# Substitutions in a nanobody designed against a Planctomycetota nucleotidyltransferase domain-containing protein

Target sequence: MPLGLAIDQQRLADLCRRYHVQKLELFGSRAKGTERPDSDVDLLVTFESGYTPGLEFFGMADEFAVLFGHPVDLFTRTSVEHLPNRYKRESILSATQPIYVAA

Starting nanobody: QVQLVESGGGLVQAGGSLRLSCAASGSSFDRSMMGWYRQAPGKQRELVAAIMNEIEPSYADSVKGRFTISRDNAKNTVYLQMNSLKPGDTAVYYCNLRRFVDGKIEDYWGQGTQVTVSS

The site combines a largely hydrophobic surface (target L55, F57, F58, A61 and F75) with acidic residues (D40, D62 and D73). The nanobody engages it through all its CDRs and framework residue L47. Numbering is sequential along each chain rather than by an antibody scheme.

All structures and outcomes here are computed, and none is measured. Each mutant is made from, and compared with, the best design so far, called the incumbent.

## The acidic edge and the surface around target F58

Binder R31, in CDR1, forms a salt bridge with target D40. With R31→Y, computed binding goes down sharply. The mutant has no reliable pose, suggesting that the starting design depends on that charge pair.

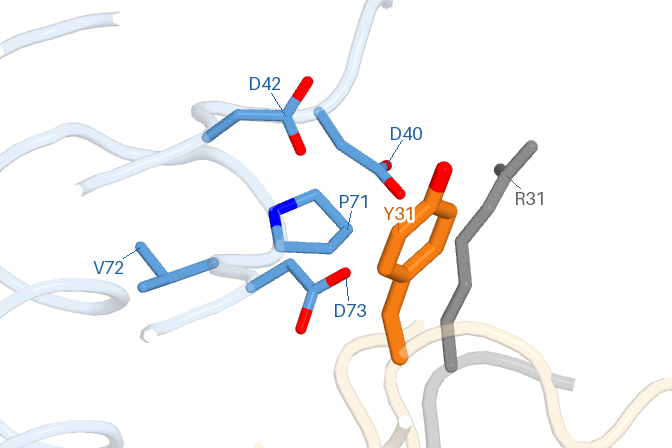
R31→Y overlaid on the earlier pose near target D40 and D73, with the old side chain gray, the new one orange and target residues blue. Only one of the repeated predictions is pictured each time, with dashes for its possible hydrogen bonds; a bond that most other predictions lack is treated as absent in the text.

S58→L changes a CDR2 residue resting on target L55, and N96→M a CDR3 residue without steady target contact. The mutant is a far poorer predicted binder and cannot be placed confidently. Leucine may crowd the interface, but either substitution could be responsible.

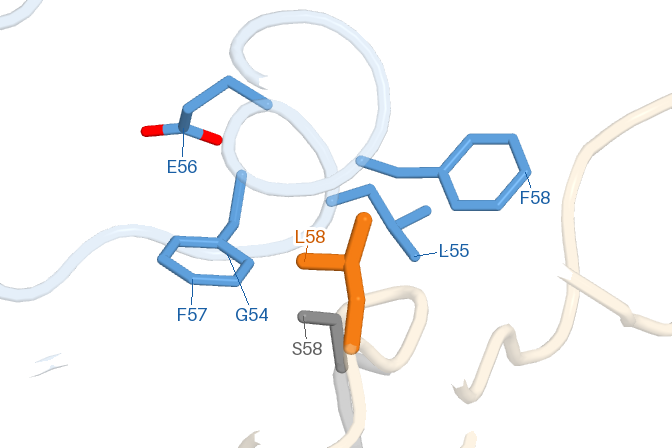
S58→L overlaid on the earlier pose near target L55 and F58.

M33→I alters a CDR1 side chain lying against target F58. Predicted affinity is essentially unchanged, and the substitution is not kept. Isoleucine makes the same hydrophobic contact.

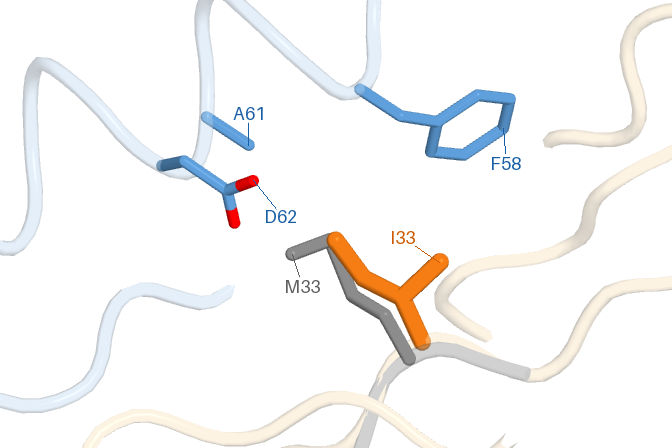
M33→I beside target F58, A61 and D62.

S58→G removes the binder side chain that meets target L55. Computed binding goes up, and this mutant becomes the incumbent. Glycine only grazes target L55 and F58, so the benefit may come from relieved crowding or a freer backbone.

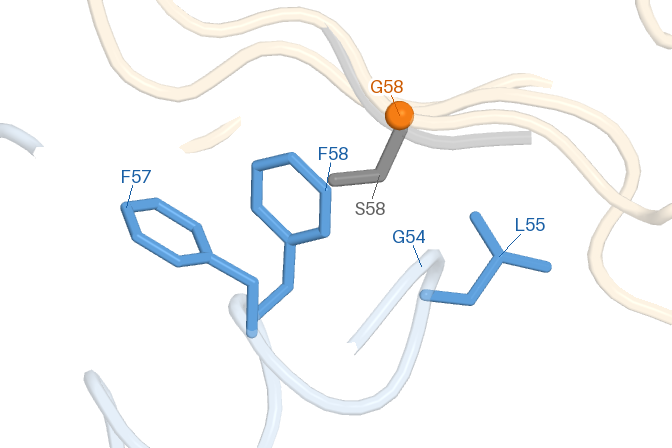
S58→G beside target L55, F57 and F58.

M52→A shortens a CDR2 residue that spans target F58, A61, D73 and L74. Predicted affinity decreases steeply. Alanine reaches only F58, probably leaving a gap where the flexible methionine fitted.

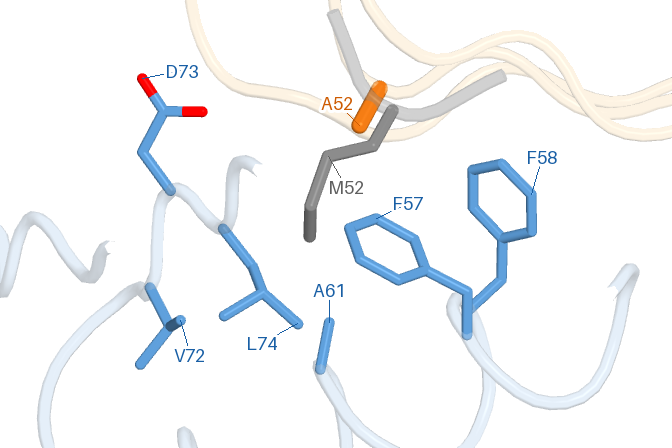
M52→A among target F58, A61, D73 and L74.

R31→L replaces the partner of target D40, while Y59→F, in CDR2, alters a residue skimming target L55. Together they are predicted to be very harmful. Leucine touches target D40 and D73 without pairing charges, and phenylalanine still skims L55. The lost salt bridge is a plausible cause, though it is not isolated here.

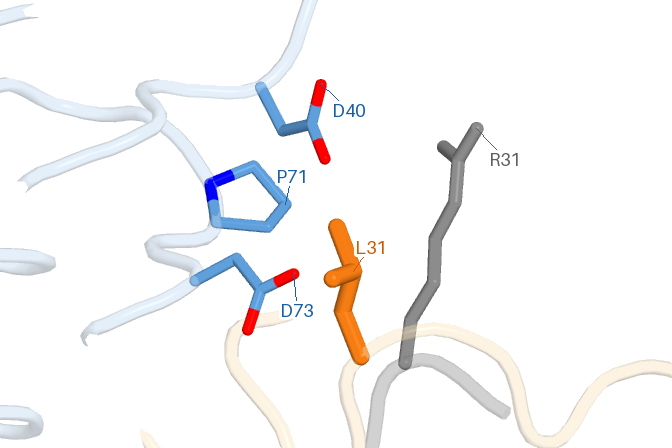
R31→L beside target D40, P71 and D73.

M33→I, at the contact with target F58, now enters the design carrying G58. This time it gives a better predicted binder and is carried forward. Isoleucine again lies against F58, so the contacts do not explain the different result.

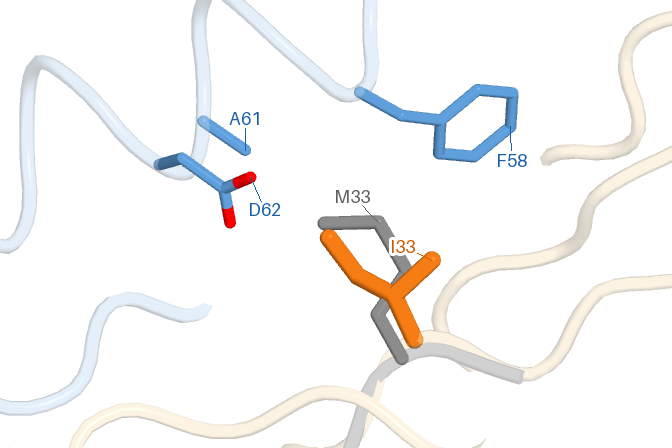
M33→I near target F58, A61 and D62.

## The aspartate cluster and neighboring hydrophobic contacts

In this incumbent, binder R31 forms salt bridges with target D40, D42 and D73. R31→L alone sends computed binding far down. No dependable pose emerges, consistent with an uncharged side chain failing to complement the clustered carboxylates.

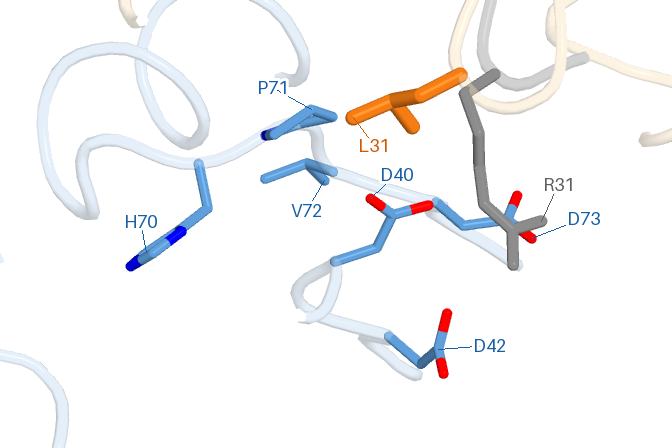
R31→L overlaid on the earlier pose near target D40, D42 and D73.

R31→Y removes the same salt bridges, and M52→F changes the residue against target F58, A61 and L74. Predicted affinity decreases greatly, and the pose is uncertain. Lost charge, a rigid ring in place of methionine, or both may be to blame.

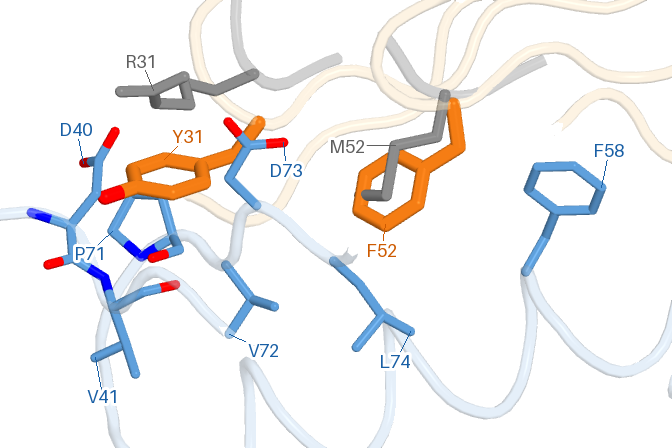
R31→Y and M52→F overlaid on the earlier pose near target D40, F58, D73 and L74.

Binder F100, in CDR3, covers target A65, V66, G69, H70 and P71. F100→L is predicted to be harmless but brings no gain, so the incumbent stays. Leucine keeps these contacts except P71, and binder M52 picks up target V72. An aromatic ring appears unnecessary here.

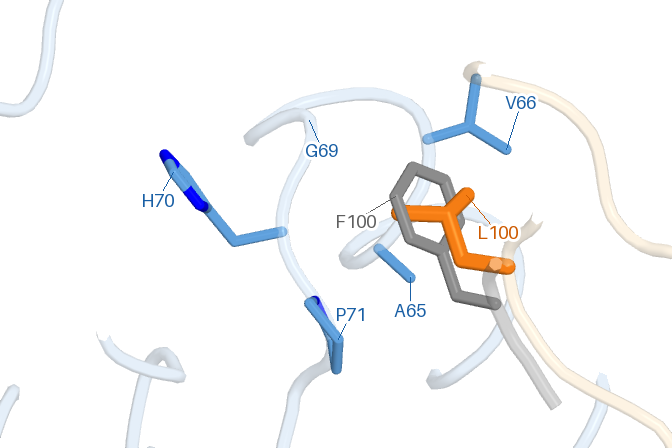
F100→L beside target A65, V66, H70 and P71.

M52→S puts a small polar residue at the contact with target F58, A61 and L74. The result is a much poorer predicted binder with no settled pose. As with alanine, the likely problem is lost hydrophobic bulk.

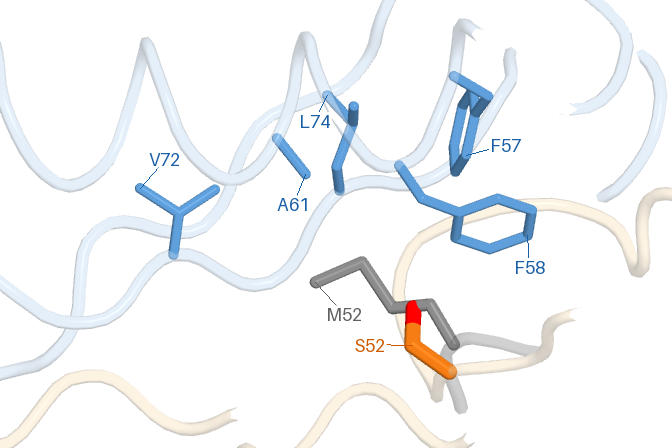
M52→S overlaid on the earlier pose near target F58, A61 and L74.

I55→V trims a CDR2 residue touching target F75 and L83. Computed binding holds level, and valine is not adopted. It retains F75 but loses L83, while binder R31 releases target D42 and D73. Those contacts seem dispensable in this mutant.

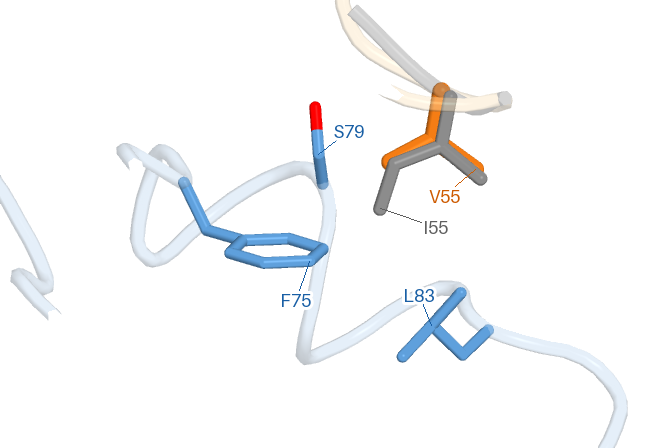
I55→V beside target F75, S79 and L83.

## Charged contacts and the CDR2 segment

R31→T removes the arginine at the aspartate cluster, and R98→E reverses the CDR3 charge paired with target D62. Predicted affinity decreases. Threonine rests on target D40, P71 and V72, while glutamate sits close to the like-charged D62. Repulsion may contribute, but the two effects cannot be separated.

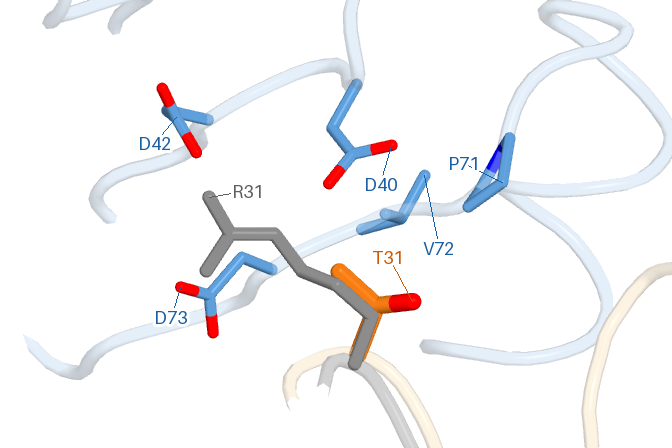
R31→T beside target D40, P71 and V72.

R31→Y again replaces the partner of target D40, D42 and D73, now with P57→T at a CDR2 position grazing target F58. The pair is predicted to be helpful, and both substitutions join the incumbent. Tyrosine lies across target D40, P71, V72 and D73, and threonine still only brushes F58. Binder I55 gains target S79, while binder M52 loses L74.

Replacing proline may let CDR2 settle so that the arginine is no longer needed. However, P57→T is never tested alone, and the earlier lone R31→Y lacked G58 and I33, so neither substitution can take the credit.

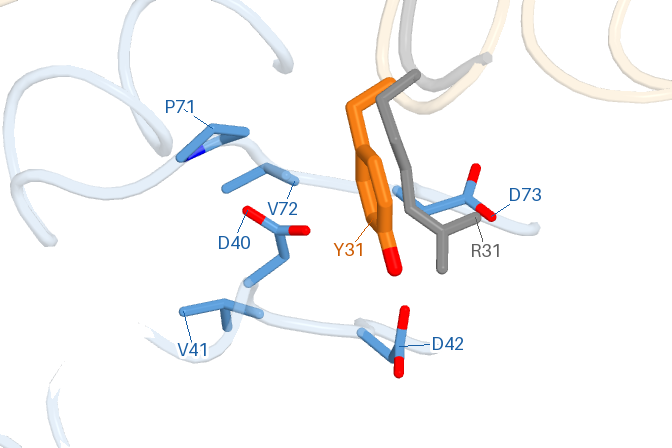
R31→Y beside target D40, P71, V72 and D73.

Y59→F removes the hydroxyl from a binder residue that skims target L55. Predicted affinity barely moves, and the incumbent stands. The light contact persists, although binder I55 loses target S79. The hydroxyl seems to contribute little.

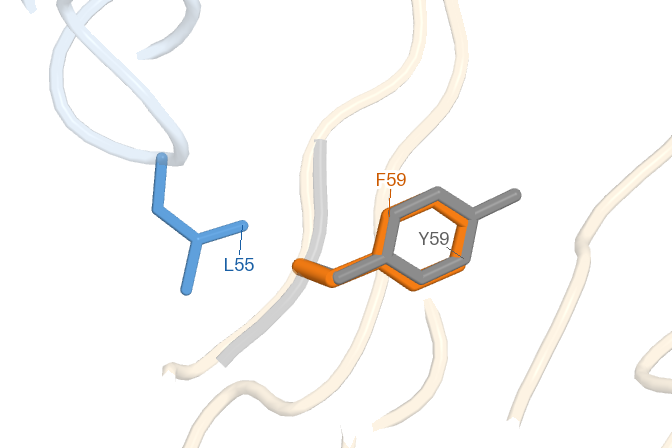
Y59→F beside target L55.

Y31→G deletes the binder ring lying on target D40, P71, V72 and D73. Computed binding stays about the same, and tyrosine is retained. Glycine makes only faint contact with D40 and V72, and binder M52 trades target D73 for L74. The ring's packing therefore appears inessential in this background.

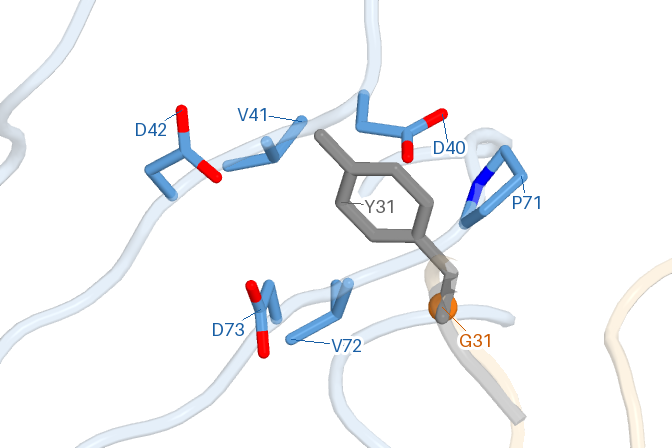
Y31→G beside target D40, P71, V72 and D73.

Y31→F takes the hydroxyl off that same ring, and R98→G removes the salt bridge to target D62. The mutant is a far poorer predicted binder, lacking a credible pose. Since position 31 tolerates glycine, loss of R98 is the likelier cause, though phenylalanine is untested alone.

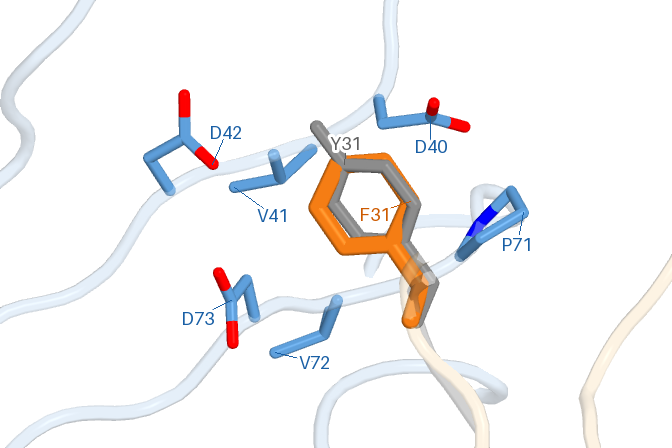
Y31→F overlaid on the earlier pose near target D40, P71 and D73.

E56→D shortens a CDR2 residue that contacts target F57, F75 and T76 and hydrogen-bonds to S79 and to the side chain and backbone of T76. Computed binding goes down by a wide margin. Aspartate preserves these interactions, but binder N53 loses its hydrogen bond to target D73. The shorter side chain may pull CDR2 out of position to reach its partners.

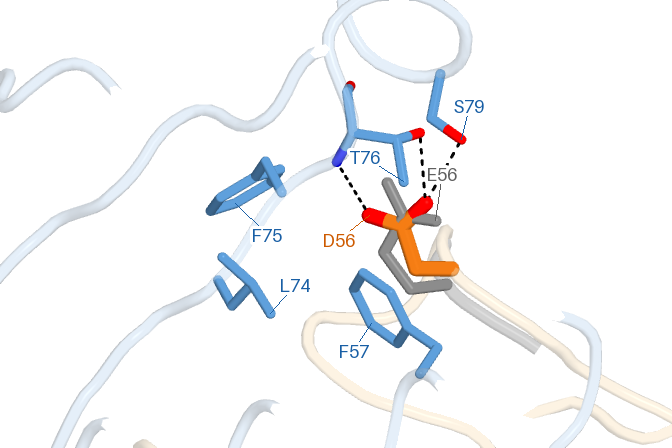
E56→D among target F57, F75, T76 and S79.

## The whole interface

The best design carries R31→Y, M33→I, P57→T and S58→G. It is a far better predicted binder than the starting nanobody, with a confidently modelled interface.

Final nanobody: QVQLVESGGGLVQAGGSLRLSCAASGSSFDYSIMGWYRQAPGKQRELVAAIMNEIETGYADSVKGRFTISRDNAKNTVYLQMNSLKPGDTAVYYCNLRRFVDGKIEDYWGQGTQVTVSS

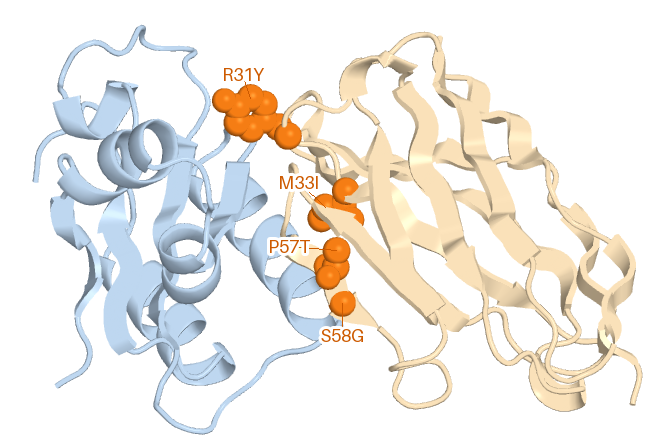
The final complex, with the target pale blue, the binder pale orange and side chains that differ from the start shown as orange spheres.

The predictions favor an interface centered on CDR2, with a long hydrophobic methionine at binder position 52 against target F58 and A61, and a full-length glutamate at 56 reaching target T76 and S79. Binder N53 hydrogen-bonds to target D73 and the L74 backbone, and binder E54 pairs with target K88, although neither is varied. Around target F58, the preferred binder residues are isoleucine at 33 and glycine at 58.

In CDR3, the predictions favor keeping arginine at 98 opposite target D62, on evidence from double mutants only. Binder positions 55 and 100 accept somewhat smaller hydrophobic residues. Position 31 depends on context: arginine is favored in the designs with P57, whereas tyrosine or glycine serves alongside T57.

The changes predicted to be best avoided are a small residue at 52, aspartate at 56, loss or reversal of the charge at 98, and removal of R31 without accompanying changes in CDR2.